The surface we are covering belongs to a DinB family protein from Bacillales. It is a helical face with aromatic and methionine side chains, bordered by loops that mix nonpolar and acidic residues. Our minibinder has 91 residues and meets it mainly through its fourth helix.

Here is the target: MKNELTTTQQIMKRWKMHRNALLELVALLPESGGTWRPWDVGMTTIELIHHLAMTPDFFFAAIESRDMFVPPVPSTISEARELLQQLTAEHEQKLASYSESDLQQDATIFENVEPIVEVLHRLIGHEAHHKGQLFVYARMLGVTPPFYVDLSV

And here is the starting binder: MSPEEVAFIRRENELIDIIIAALLDHDKARALATIDELDDHMEDYAKDNPPTKAAIPFVEYLKLYGEQYRNGDPQARAKLFRLAWRYRWRQ

Folding the sequences together gives this model.
């Protein structure tokens, strides 16, 4: 079954491996850790969750040559978690909407032309990078994180 | 990180946030004025502090896309927004 996945389905699976683990982690984070940052100009916990929630649309908007959706930074971890959940559902639908032929088309980002499939791989890498960052935040806040990926996807 | 460096980065981030908001509001005059202020701020700091690897291309594209925006290029606003947003969260 996994060996018969389309390229779009493979990209969806890999993104969700990280996103599902991220959602599980955010559900465990204490409200008291929301404004904590590991260094003076680093992102707070809430800002990092917000960044993860909206960054897929940075890539989608660039592919589609439109403005990205920029919701305000939430005030609490509960609000950030709700935003992440809402946008995850929307971004799943967006990823599923790219046909195999779409993935072979080019996008232009910062004067560079590259296939859409390559842009989506960068989206996954960015997700994994910041998810790993938040897993470190969790340990520094005294939380034992879940397994770092969801292998059931 | 020194207090001077922290203050510099905080001001950078403040100006970038203003640019992003102005671009979202289609407030061209405010966006361009703030871009000029950010360019001056970064240039001033660079006199005594070598720019980071990320800052070099950021300043180059900020100037290029800023000039395109000033001259009415219809794609410049979106380019500036993506540039500013990526650098803001460069972490």
């Amino acid at each position: 079954m996994k060996n018969e996945l389309t390229t779009t389905q493979q990209i969806m699976k890999r993104w969700k491996m990280h996103r599902n683990a991220l959602l599980e982690l955010v559900a465990l984070l204490p409200e008291s850790g929301g404004t904590w940052r590991p260094w003076d100009v680093g992102m707070t916990t809430i800002e990092l969750i917000h960044h993860l929630a909206m960054t897929p649309d940075f890539f989608f908007a660039a592919i589609e040559s439109r403005d990205m959706f920029v919701p305000p930074v939430p005030s609490t971890i509960s609000e950030a978690r709700e935003l992440l959940q809402q946008l995850t559902a929307e971004h799943e639908q967006k990823l599923a909407s790219y046909s195999e032929s779409d993935l072979q088309q080019d996008a232009t980002i910062f004067e560079n032309v590259e296939p859409i499939v390559e842009v989506l791989h960068r989206l996954i890498g960015h997700e994994a990078h910041h998810k790993g960052q938040l897993f470190v935040y969790a340990r520094m806040l005294g939380v034992t994180p879940p397994f770092y990926v969801d292998l059931s996807v | 990180m020194s207090p001077e460096e922290v203050a510099f980065i905080r001001r950078e981030n403040e100006l970038i946030d203003i640019i992003i908001a102005a671009l979202l509001d289609h407030d061209k005059a405010r966006a361009l004025a703030t871009i000029d202020e950010l360019d001056d701020h970064m240039e001033d700091y660079a006199k005594d502090n070598p720019p980071t690897k990320a800052a070099i291309p950021f300043v180059e594209y900020l100037k290029l896309y800023g000039e395109q925006y000033r001259n009415g290029d219809p794609q410049a606003r979106a380019k500036l927004f993506r540039l500013a947003w990526r650098y803001r969260w460069r972490q």

Every structure and binding outcome here is computed, not measured. Each variant is built on the template, meaning the best design so far, and compared with it.

We begin with V6K and W85T. Versus the template, this variant is predicted to bind far worse. The binder's Val6, in the first helix, rests against target Asp40, while its Trp85, in the fourth, covers target Met54, Phe58 and Met68. The variant cannot be placed reliably on the target, so we have no new contacts to read and cannot divide the blame.

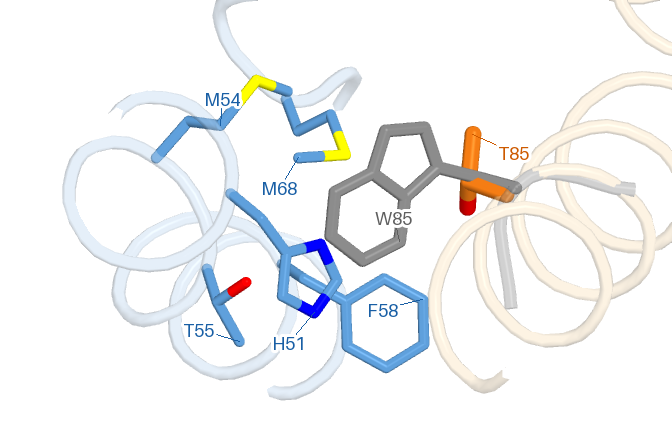
W85T laid onto the template's pose near target Met54, Phe58 and Met68, with the old side chain gray, the new one orange and target residues blue. These views use one predicted model apiece and draw its polar contacts as dashes; the discussion ignores those that don't recur across predictions.

Following M1Y and W89S, the complex is predicted to be less stable. At the binder's amino terminus, methionine touches target Trp39 and Val41, whereas tyrosine keeps only Val41. In the fourth helix, Trp89 lies against target Met43, Glu47 and His51, whereas serine just grazes His51. Both edits give up packing, so either could be responsible.

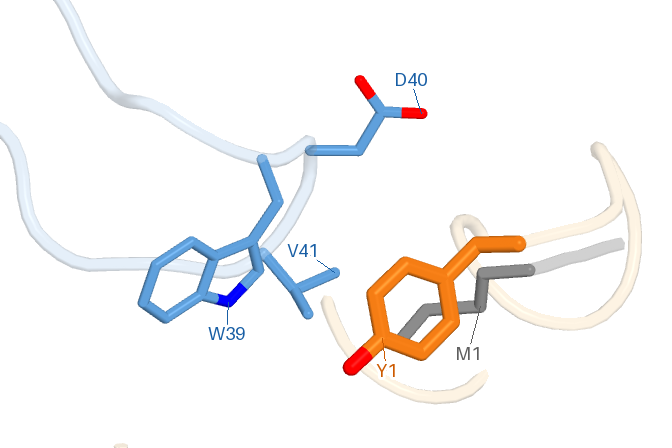
M1Y beside target Trp39, Asp40 and Val41.

The binder with R82L is a far weaker predicted hit than the template. Its Arg82, in the fourth helix, lies along target Phe58, Ala62 and Phe110, a reminder that arginine offers packing surface as well as charge. The shorter leucine keeps only Phe58. The binder also shifts, and its Met1, Val6 and Ile9 lose contacts with target Asp40 and Val41.

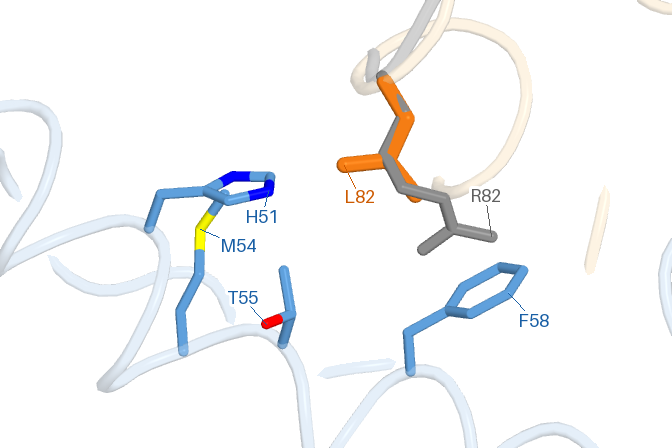
R82L near target Met54 and Phe58, with the old binder laid onto the new pose.

At the same position, R82F renders the binder less sticky toward the target in the prediction. The ring keeps target Phe58 but trades Ala62 and Phe110 for His51, Met54, Thr55 and Met68. Again the binder moves and loses those amino-terminal contacts, which may outweigh the ring's new packing.

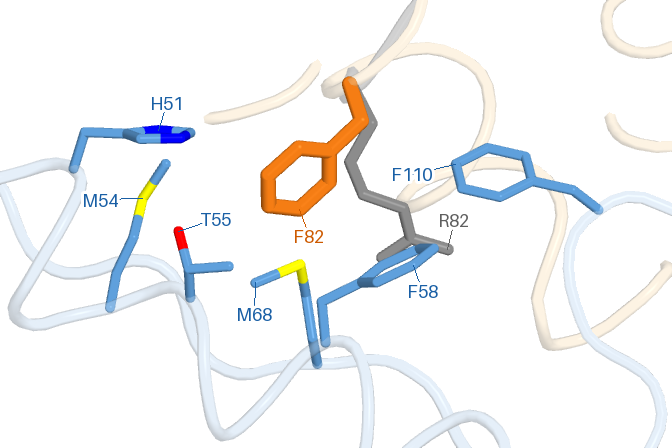
R82F among target His51, Met54, Thr55, Phe58 and Met68, with the old binder laid onto the new pose.

Versus the template, R82W is predicted to bind far worse. Tryptophan retains target Phe58 and Phe110 and reaches His51, Thr55 and His126, but the binder shifts and sheds the same contacts with target Asp40 and Val41. Apparently a side chain can find many neighbors while the interface as a whole suffers.

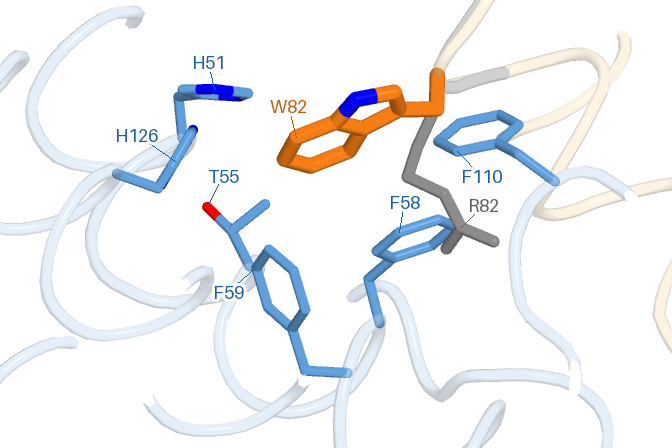
R82W among target His51, Phe58, Phe110 and His126, with the old binder laid onto the new pose.

Following M1F and W85S, the modelled complex is far less stable. The binder's Phe1 keeps target Val41 but not Trp39. Its Ser85 only brushes target Phe58 and Phe110, where tryptophan covered a broad nonpolar patch. The binder repositions, and its Tyr65 loses a hydrogen bond to target Glu111. Removing the large ring is a plausible cause, though this pair does not isolate it.

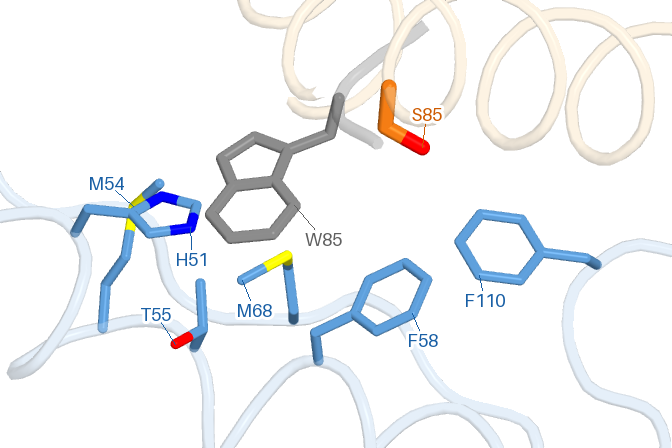
W85S near target Met54, Phe58, Met68 and Phe110.

The binder with Q91Y is a stronger predicted hit than the template. At the binder's carboxyl terminus, glutamine touches target Met43, while tyrosine settles against Trp39 and Val41, reasonable partners for an aromatic ring. Elsewhere, binder Phe81 gains target Phe58 and binder Leu83 loses target Phe110, so the benefit may not be purely local. This variant becomes the template.

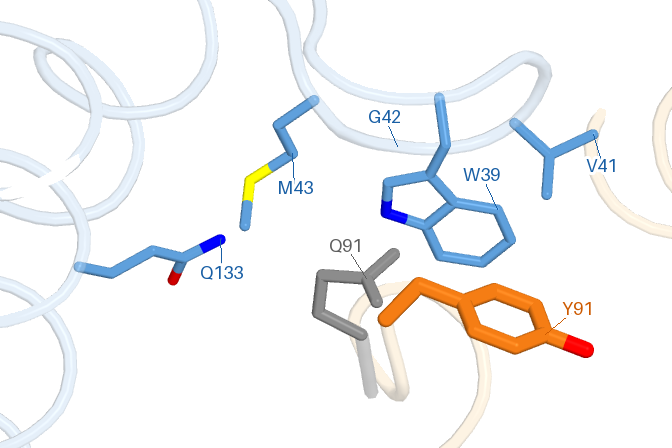
Q91Y beside target Trp39, Val41 and Met43.

On this background, R82Y is expected to make the binder far less sticky. The template's Arg82 now lies against target Phe58 and Ile109. Tyrosine hydrogen-bonds to target Thr55 and nestles among His51, Met54, Phe58, Met68 and Phe110. As with the other rings here, however, the binder moves, and its Met1 and Val6 lose their hold.

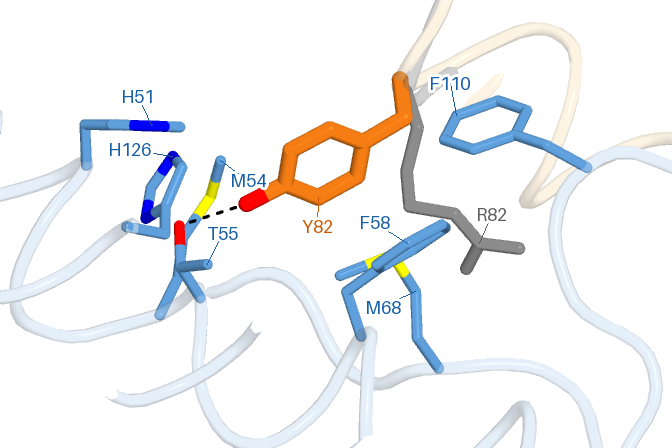
R82Y among target His51, Thr55, Phe58 and Phe110, with the old binder laid onto the new pose.

Versus the template, R82K is predicted to bind worse. Lysine preserves the positive charge and the contact with target Phe58, and exchanges Ile109 for a hydrogen bond to the backbone of Thr108. Charge alone therefore seems insufficient, and arginine's reach and flat tip may matter too.

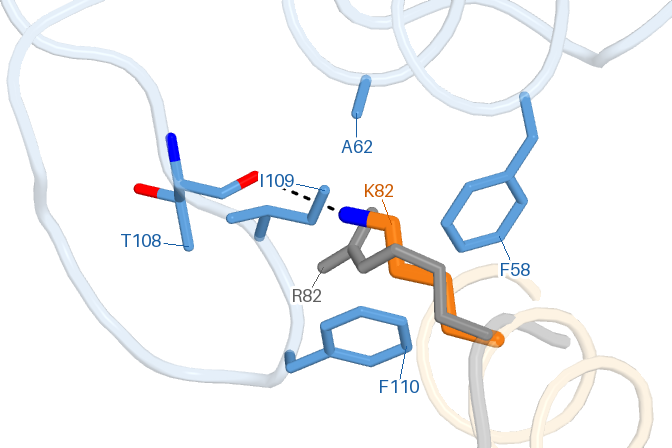
R82K near target Phe58, Thr108 and Ile109.

Following V6I and W85M, the complex is computed to be less stable. The binder's Ile6 meets target Asp40 just as valine does. Its Met85 keeps target Phe58 and Met68 but lets go of Met54. The contacts suggest that a flexible chain is a poor substitute for a broad ring, although the two edits are not separated.

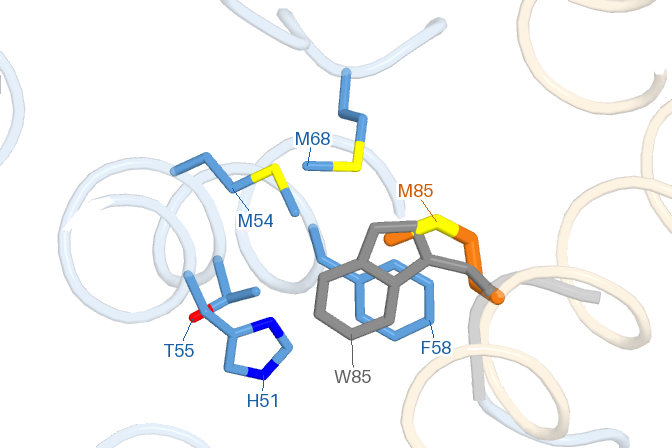
W85M against target Met54, Phe58 and Met68.

The binder with W89Y is predicted to be a comparable hit to the template. Tyrosine holds on to target Met43 and His51 and adds Met54, so this site appears to accept a different aromatic ring. With no clear gain, the template keeps its tryptophan.

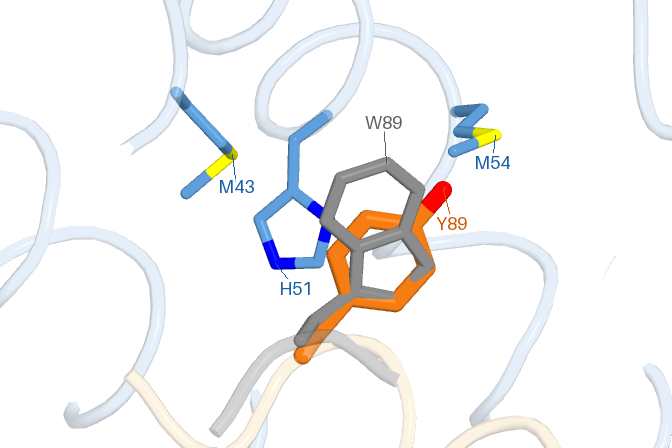
W89Y beside target Met43, His51 and Met54.

R77D renders the modelled binder less sticky toward the target. Arg77, in the binder's fourth helix, forms a salt bridge with target Asp67. Aspartate is shorter, shares that partner's negative charge, and finds no lasting contact. Binder His26 picks up a hydrogen bond to target Asp67, which seemingly does not compensate.

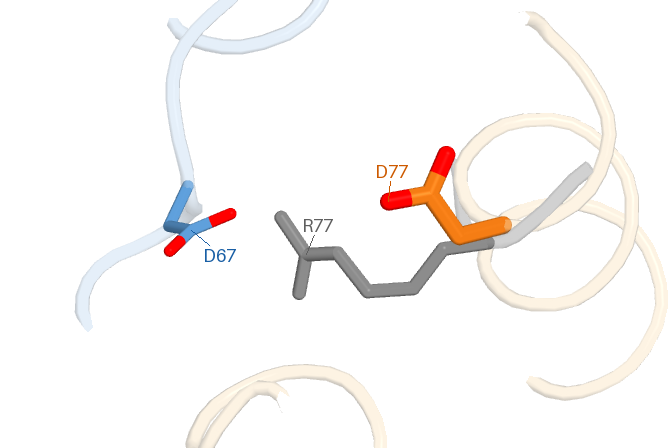
R77D with target Asp67.

Versus the template, W85V is predicted to bind far worse. Valine still touches target Phe58 and Met68 but misses Met54, and binder Arg10 ends up near the like charge of target Arg37. Because this edit comes alone, it shows that the binder's Trp85 matters in itself, probably because a small branched side chain covers too little of the patch.

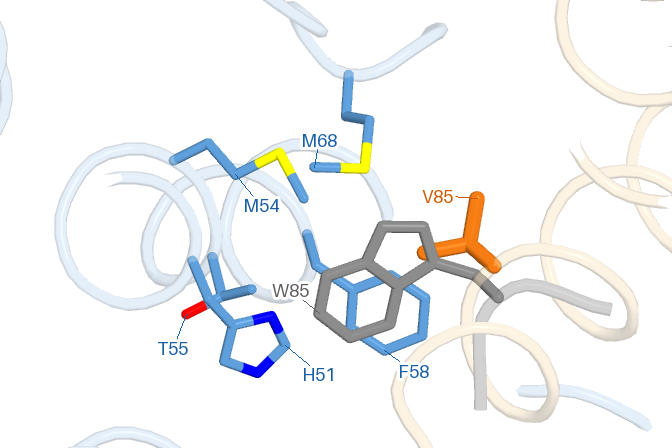
W85V against target Met54, Phe58 and Met68.

Following R86F, the predicted complex is more stable. Arg86, in the binder's fourth helix, touches target Phe110 and forms a salt bridge with Glu111. Phenylalanine gives up that bridge and contacts both Phe58 and Phe110, suggesting that aromatic packing suits this spot better than charge. The binder's third helix gains contacts too, with Tyr61 meeting target Phe110 and Leu64 meeting target Glu111. We carry R86F forward alongside Q91Y.

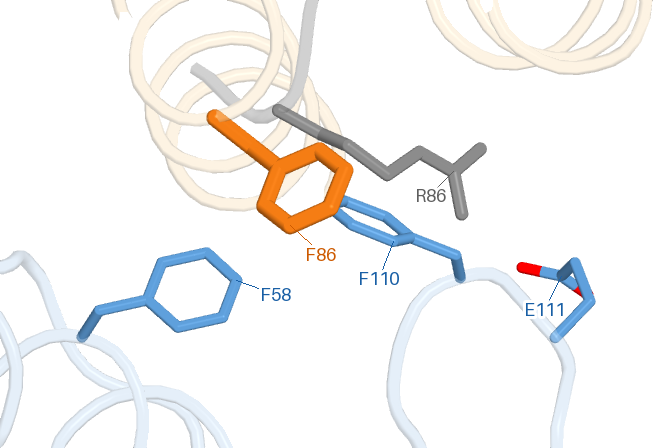
R86F beside target Phe58, Phe110 and Glu111.

The binder with F81I and Y91Q is a stronger predicted hit than that template. In the fourth helix, its Phe81 presses against target Met68 and Val70, while isoleucine only skims these and Asp67. At the binder's tail, the restored glutamine touches target Val41, where tyrosine touched Trp39. Elsewhere, binder Leu24 gains target Val70 and binder Trp89 gains target Val73. These contacts do not clearly explain the gain, and neither edit can take sole credit. Both enter the template.

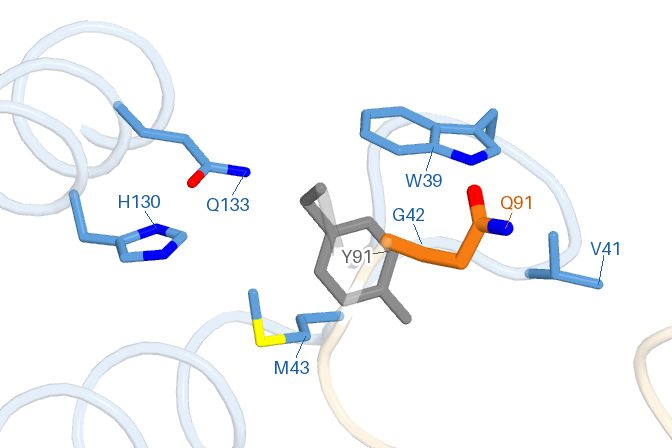
Y91Q near target Trp39, Val41 and Met43.

I20L is predicted to leave the binder no more or less sticky. Ile20, in the binder's first helix, makes only glancing contact with target Val70, and leucine has no consistent partner. There seems to be little at stake on this edge, and the template stays as it is.

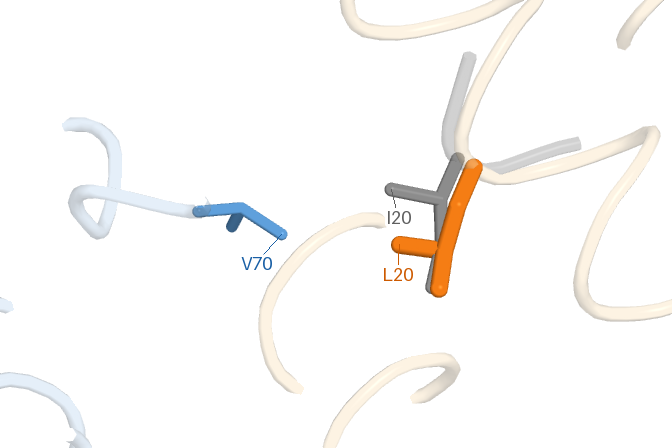
I20L with target Val70.

Versus the template, Y61R is expected to bind about equally well. From the binder's third helix, both side chains lie against target Phe110 and hydrogen-bond to its backbone, though arginine loses the packing against Glu111. Preserving the Phe110 interactions may be enough. The template keeps tyrosine.

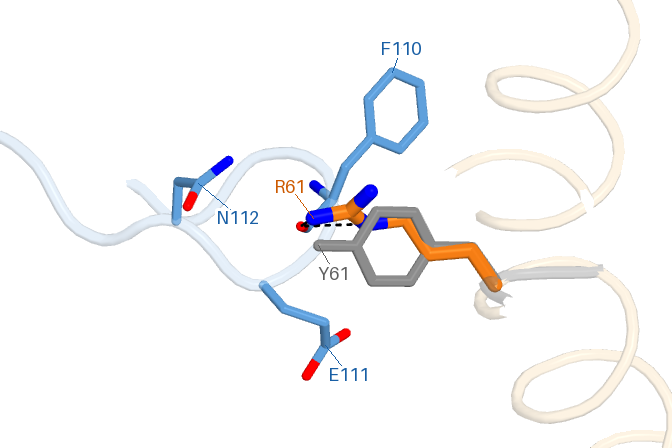
Y61R beside target Phe110, Glu111 and Asn112.

The best design overall thus differs from the start by F81I and R86F, with position 91 back at glutamine. It is predicted to bind far better than the start, and its interface is modelled with confidence.

Here is its sequence: MSPEEVAFIRRENELIDIIIAALLDHDKARALATIDELDDHMEDYAKDNPPTKAAIPFVEYLKLYGEQYRNGDPQARAKLIRLAWFYRWRQ

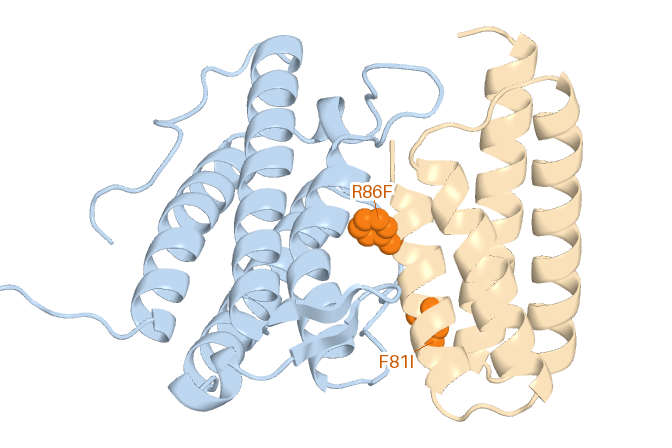
The whole final complex, with the target pale blue, the binder pale orange and the side chains changed by F81I and R86F as orange spheres.

So what does this target want from a binder? The predictions favor broad aromatic coverage around target Phe58. Binder Trp85 spans that residue and the neighboring methionines, and binder Phe86 links it to target Phe110. At binder position 89, facing target Met43 and His51, tryptophan and tyrosine serve about equally.

They also favor two arginines on the binder, apparently for different reasons. Arg77 supplies the opposite charge to target Asp67. Arg82 supplies length and shape, and in the final complex it lies across target Phe58, Ala61, Ala62 and Met68 and hydrogen-bonds to the backbone of Arg66. Around this center, the binder's Tyr61 and Tyr65 hydrogen-bond to the target loop holding Phe110 and Glu111, with arginine also acceptable at position 61, while its Met1, Val6 and Ile9 rest on target Asp40 and Val41. Binder Ile81 and Gln91 are supported only as a pair.

The predictions argue against shrinking the binder's Trp85, reversing the charge of its Arg77, or replacing its Arg82, above all with leucine or an aromatic ring, each of which moves the whole binder. A new side chain has to be judged by the contacts it costs elsewhere as well as by those it makes.